Fitting a minibinder to a helical face of Cas2

A protein surface that mixes small nonpolar groups with exposed charges poses a double problem. A binder must cover the nonpolar part closely while giving the nearby polar groups partners worth the water they lose. The target here, the bacterial CRISPR-associated endoribonuclease Cas2, offers such a surface. All structures and binding outcomes described here come from computation, not measurement.

The target sequence is MKATHYLVSYDIADDKRLRKVARIMEDFGERVLYSVFECHLTPVQLEALRRSVEPILDPLEDSVRYYPICERCEKHIEHLGRDKKFLRRKEFEIL

The starting binder, of 80 residues, is QSEERRRDFRLASPVLGSALKDGEPLSREVRDDMSELMREWSDDEVREFLRLALKYASTNPLGAEMARRARAELERPRRQ

A model of the two together, with the target as the first chain:
Amino acid sequence: MKATHYLVSYDIADDKRLRKVARIMEDFGERVLYSVFECHLTPVQLEALRRSVEPILDPLEDSVRYYPICERCEKHIEHLGRDKKFLRRKEFEIL
Amino acid sequence: QSEERRRDFRLASPVLGSALKDGEPLSREVRDDMSELMREWSDDEVREFLRLALKYASTNPLGAEMARRARAELERPRRQ
């Protein structure tokens, strides 16, 4: 099956659960904001992600959202502010 | 990293096992994706997936269905 672009956003109240979820998300995609990842997932990969993350969550305090982004819409994503990959350009010059 | 991601057996097998143990269904999209992934797995990996599905086949329709799909994959002419 073809992979779909997903934006995965989570809000997790506890630091230990937050770190666990973030570690899992690194296996499935790239961090683009503090608690937001972009992933390219097939149906099996999405199901694996859900089954890895959802048992960690506290249903009263935590949430996760999976936003599928169609291929057409993906081409029109706009970015304002610093690109995360370039956060340290000036700082690297000091090194 | 990319090689493990391309094979996906290490993701699909636990997904099937968890769904079978919980008695929860997998969507048609997930089941079809598993069938596509099997085409890329070794015969040993497909047999391991089949064994997992057969463990639950008499009591869980998902197990019976995935066992049928794994057998069909092993019987394809291009397998070694």

The binder's first helix lays L11 and V15 against target F28, E47 and A48, while S18, D22 and the loop residue E24 meet target R51. Loop residue L26 rests on target E47, and the second helix covers target M1, T42, P43 and V44. Each trial alters the running best, initially this design, and is compared with it.

The first trial is D33E, in the binder's second helix. The aspartate lies against target M1, P43 and V44, hydrogen bonding to T42 and the backbone of M1 and V44. Predicted affinity improves, and the variant becomes the running best. Glutamate keeps the bonds to T42 and the V44 backbone and packs against M1, T42 and V44, although the M1 backbone bond, the P43 contact and binder L37's contact with V44 go. The extra methylene may let the carboxylate reach its partners more comfortably.

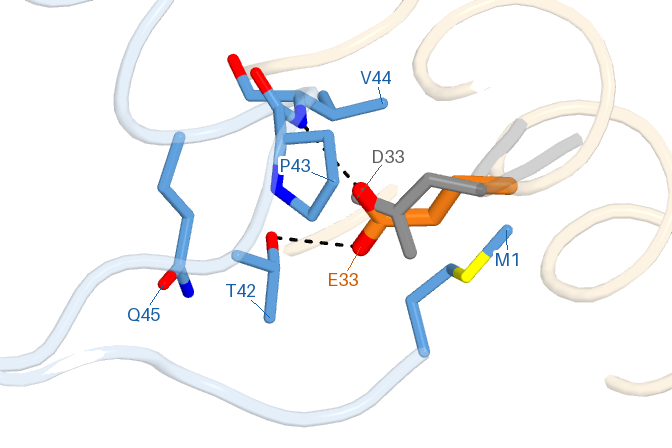
D33E beside target M1, T42, P43 and V44, with the old side chain gray, the new one orange and target residues blue. In every panel, a dashed line is a polar contact in that particular model; a bond that most other predictions lack is treated as absent in the text.

Trial 2, E29V, replaces a second-helix glutamate that leans on target P43. The modelled variant is seemingly a far weaker binder, with no reliable placement on the target. Short, branched valine may reach the proline poorly, and it is less at home in a helix.

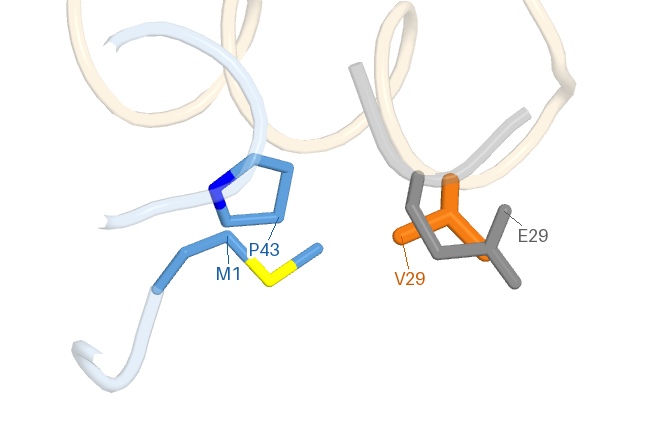
E29V, overlaid on the earlier pose, near target M1 and P43.

Trial 3, E33V, swaps the glutamate that bonds to target T42 and the V44 backbone. The prediction is a large loss in affinity, and the complex is left undefined. A valine side chain cannot accept hydrogen bonds, which probably leaves those target groups unsatisfied.

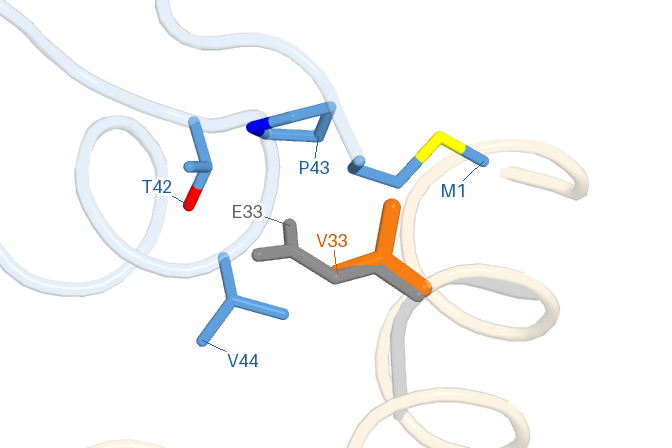
E33V, overlaid on the earlier pose, near target M1, T42 and V44.

In trial 4, L26Y changes the loop leucine resting on target E47. The computed consequence for complex formation is a heavy loss. No trustworthy arrangement emerges, but a broad, rigid ring may not fit where leucine does.

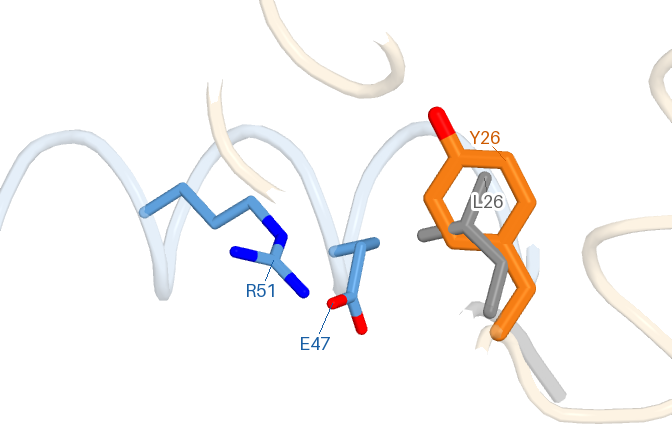
L26Y with target E47 and R51.

Trial 5, L26E+E33Q, alters both the leucine on target E47 and the glutamate at T42 and V44. The pair makes for a much worse predicted binder, without a settled position. The first swap brings an acid toward an acid, and the second neutralizes a hydrogen bond acceptor; either could be responsible.

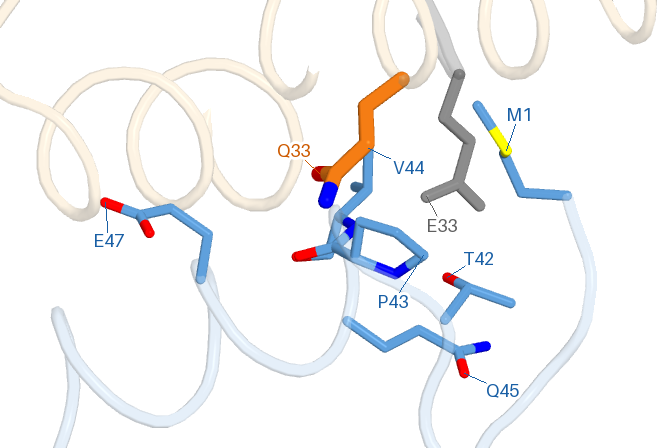
E33Q from the double swap, overlaid on the earlier pose, near target T42, V44 and E47.

Trial 6, S18Y, replaces the first-helix serine that hydrogen bonds to target R51. In the model it seems to hurt binding badly, and no dependable complex forms. Tyrosine keeps a hydroxyl but carries it much farther out, so it may crowd the arginine.

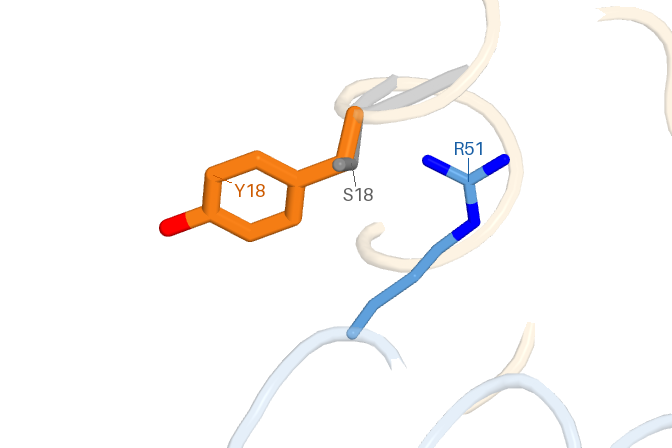
S18Y, overlaid on the earlier pose, beside target R51.

Trial 7, D8E, lengthens a first-helix aspartate that only grazes target Q45 in the running best. Predicted affinity is essentially retained, and the swap is not kept. E8 finds no lasting partner, while binder E36 comes to touch target M1. Position 8 appears peripheral.

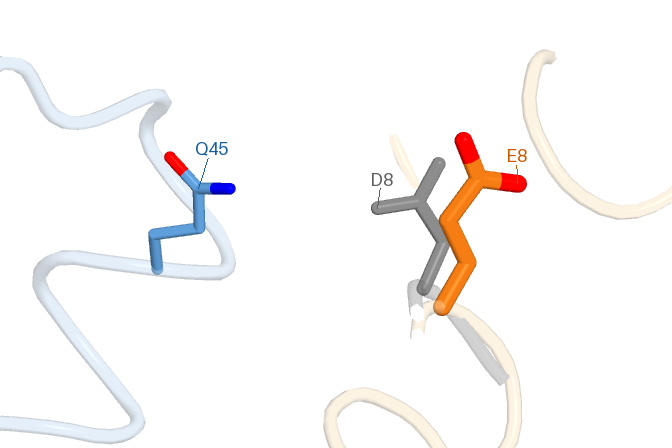
D8E near target Q45.

Trial 8, E29R, reverses the charge of the residue lying on target P43. This variant is modelled as a far weaker binder and has no credible docked position. The proline contact does not explain this, though a new cation could disturb the binder's own helix, which carries R28 and R31.

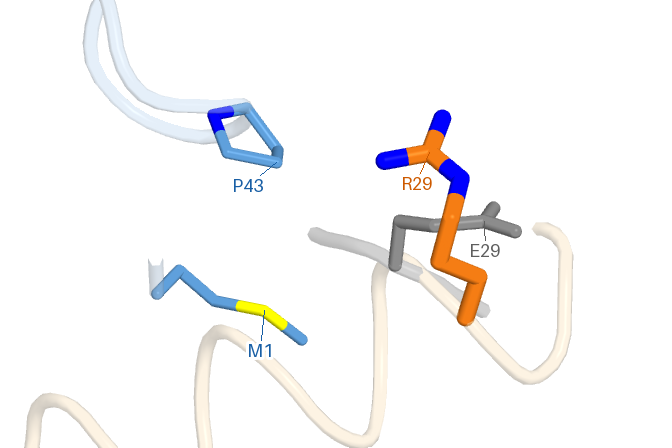
E29R, overlaid on the earlier pose, near target M1 and P43.

Trial 9, A19S+E33T, changes a first-helix alanine that brushes target R51 and the glutamate bonded to T42 and V44. The computed result is a steep loss in affinity, with the binder's placement unresolved. Threonine may be too short to replace the glutamate's bonds, but A19S could share the blame.

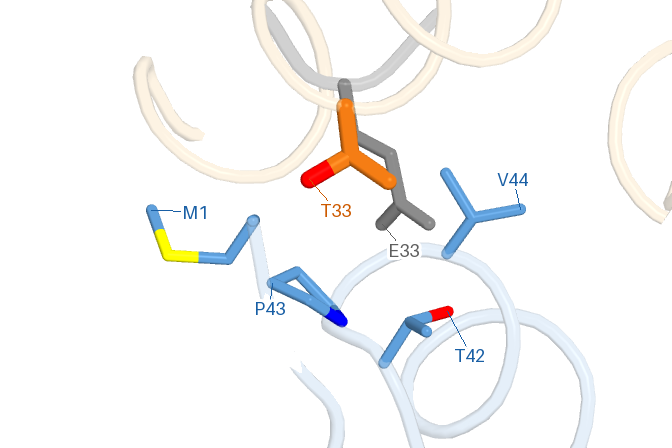
E33T from the double swap, with target M1, T42 and V44.

Trial 10, V15L, enlarges the first-helix valine seated on target E47 and A48. The predicted effect on the complex is a plain loss. Leucine touches V44, E47 and R51 but leaves A48, and binder V30 gains contact with V44. A snug fit over the small alanine may matter more than wider reach.

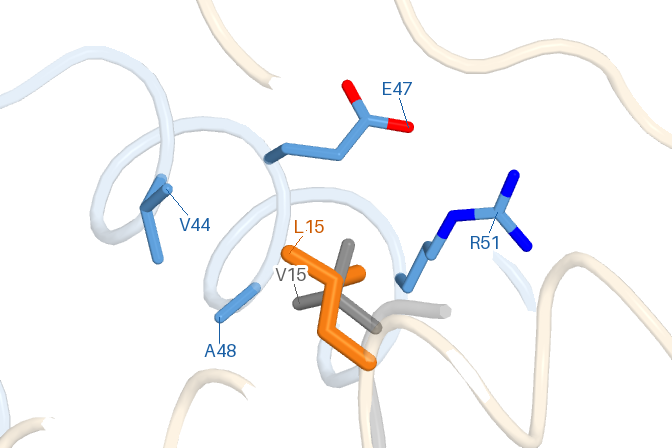
V15L among target V44, E47, A48 and R51.

Trial 11, L11H+E29M, replaces the leucine covering target A48 and the glutamate on P43. Together they make for a much poorer binder in the prediction, with no convincing bound arrangement. Polar histidine may cover a methyl group badly, though this trial cannot separate the swaps.

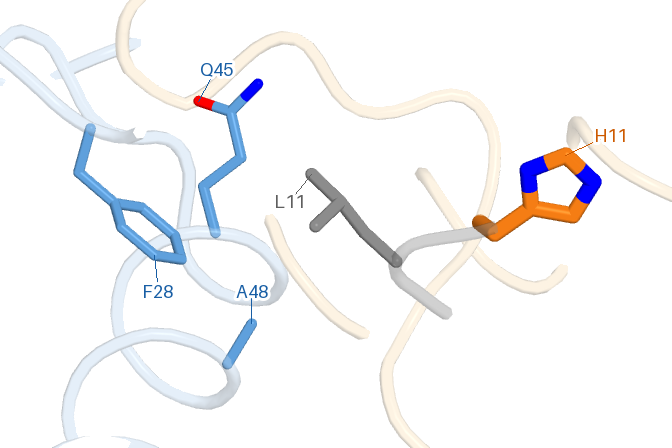
L11H from the double swap, overlaid on the earlier pose, near target F28, Q45 and A48.

Trial 12, P14G+S18D, changes a first-helix proline with no regular target contact and the serine bonded to target R51. The pair seems to help modelled binding and joins D33E in the running best. G14 also stays clear of the target, and D18 packs against R51 in place of the hydrogen bond. A small acid should suit the arginine, and removing proline may relax the helix, but neither swap can be credited alone.

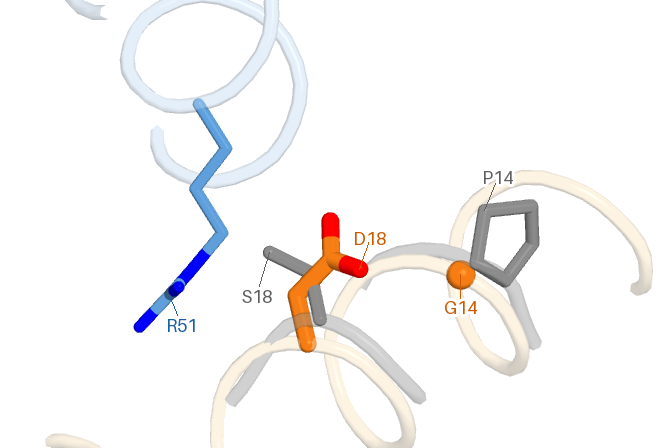
S18D and P14G, with target R51.

Trial 13, E33W, puts tryptophan in place of the glutamate held against target M1, T42 and V44. Expected affinity falls sharply, and the model finds no secure placement. The indole is probably too bulky and cannot supply the carboxylate's acceptor oxygens.

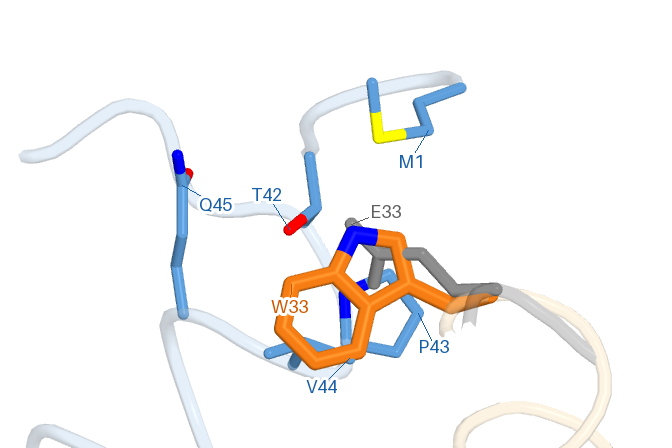
E33W, overlaid on the earlier pose, near target M1, T42 and V44.

Trial 14, A12V+L26A, enlarges a first-helix alanine that skims target V44 and trims the leucine on E47. The variant is computed to bind far more weakly, in no well-defined orientation. Crowding at position 12 and lost packing at 26 are both plausible causes.

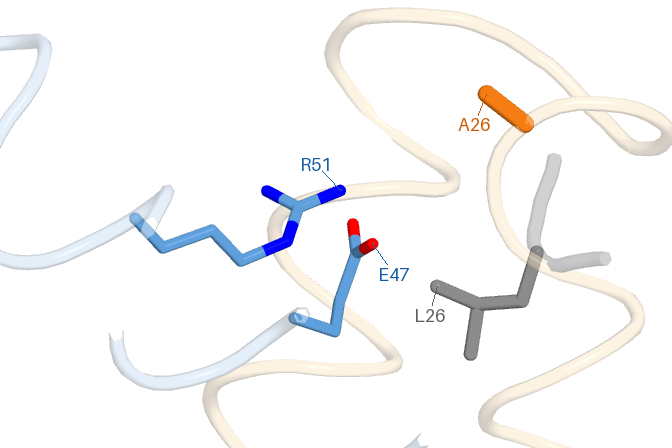
L26A from the double swap, overlaid on the earlier pose, near target E47 and R51.

Trial 15, D22K, reverses the charge of a first-helix aspartate that forms a salt bridge with target R51. The prediction is a gain in affinity, and the swap enters the running best. K22 puts a positive charge near R51, ordinarily a penalty, but binder D18 now forms a salt bridge with that arginine. Perhaps removing a competing acid lets R51 settle on a better-placed one.

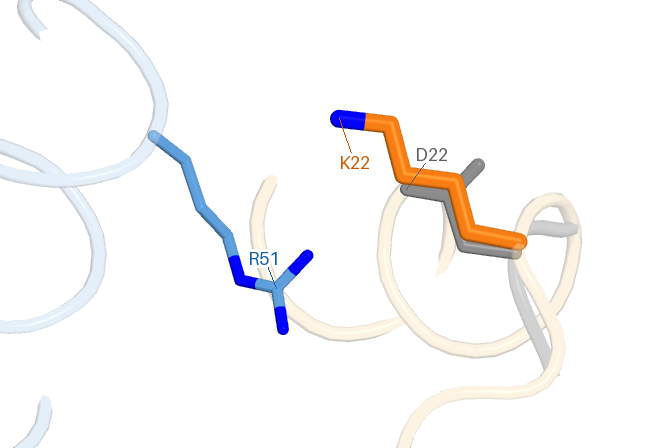
D22K beside target R51.

Trial 16 applies E33W to this updated binder, whose glutamate still bonds to target T42 and the V44 backbone. The computed consequence is again a severe loss, with no reliable complex. The change near R51 apparently cannot offset the bulk and missing hydrogen bonds here.

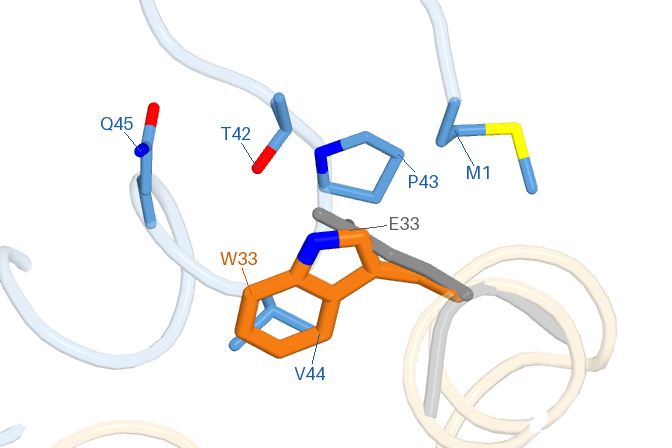
E33W in the updated binder, overlaid on the earlier pose, near target M1, T42 and V44.

Trial 17 makes E29M alone, replacing the glutamate on target P43. It makes for an essentially unchanged binder in the prediction and is not kept. Methionine also lies on P43, suggesting that a flexible, unbranched chain serves here without a negative charge. This casts suspicion on L11H in trial 11, although the surrounding design has since changed.

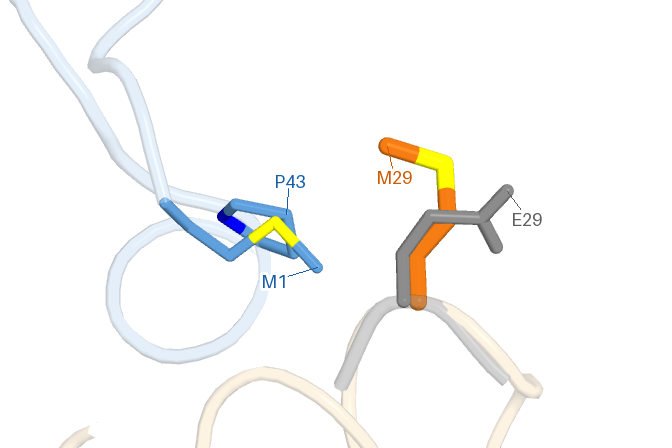
E29M near target M1 and P43.

The overall best design carries P14G+S18D+D22K+D33E. It is predicted to bind far better than the start, with a confidently modelled interface, in which binder R7 and E36 also hydrogen bond to the backbone of target D27 and M1, respectively.

Its sequence is QSEERRRDFRLASGVLGDALKKGEPLSREVRDEMSELMREWSDDEVREFLRLALKYASTNPLGAEMARRARAELERPRRQ

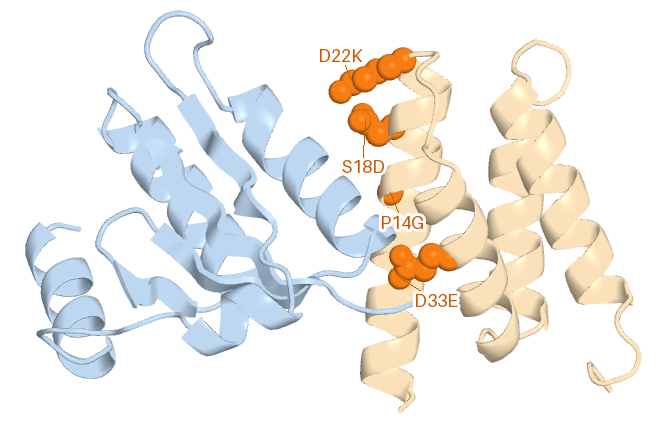
The final complex, with the target pale blue, the binder pale orange and side chains that differ from the start as orange spheres.

For this target, the predictions favor polar anchors on either side of closely fitted nonpolar packing. Binder position 33 does best with glutamate, which reaches target T42 and the V44 backbone; valine and tryptophan are strongly disfavored, and glutamine and threonine fare badly in the pairs tried. Target R51 is best served by a small acid at 18, supported by E24, with lysine preferred to aspartate at 22. That arrangement is modelled with glycine at 14.

Between the anchors, the favored design keeps leucine at 11 over target F28 and A48, valine at 15 over E47 and A48, and leucine at 26 on E47. Target P43 is covered by binder V30 and by glutamate or methionine at 29, where valine and arginine are best avoided. Position 8 accepts either acid. Above all, the predictions discourage added bulk at 15, 18 and 26, and aromatic bulk at 33.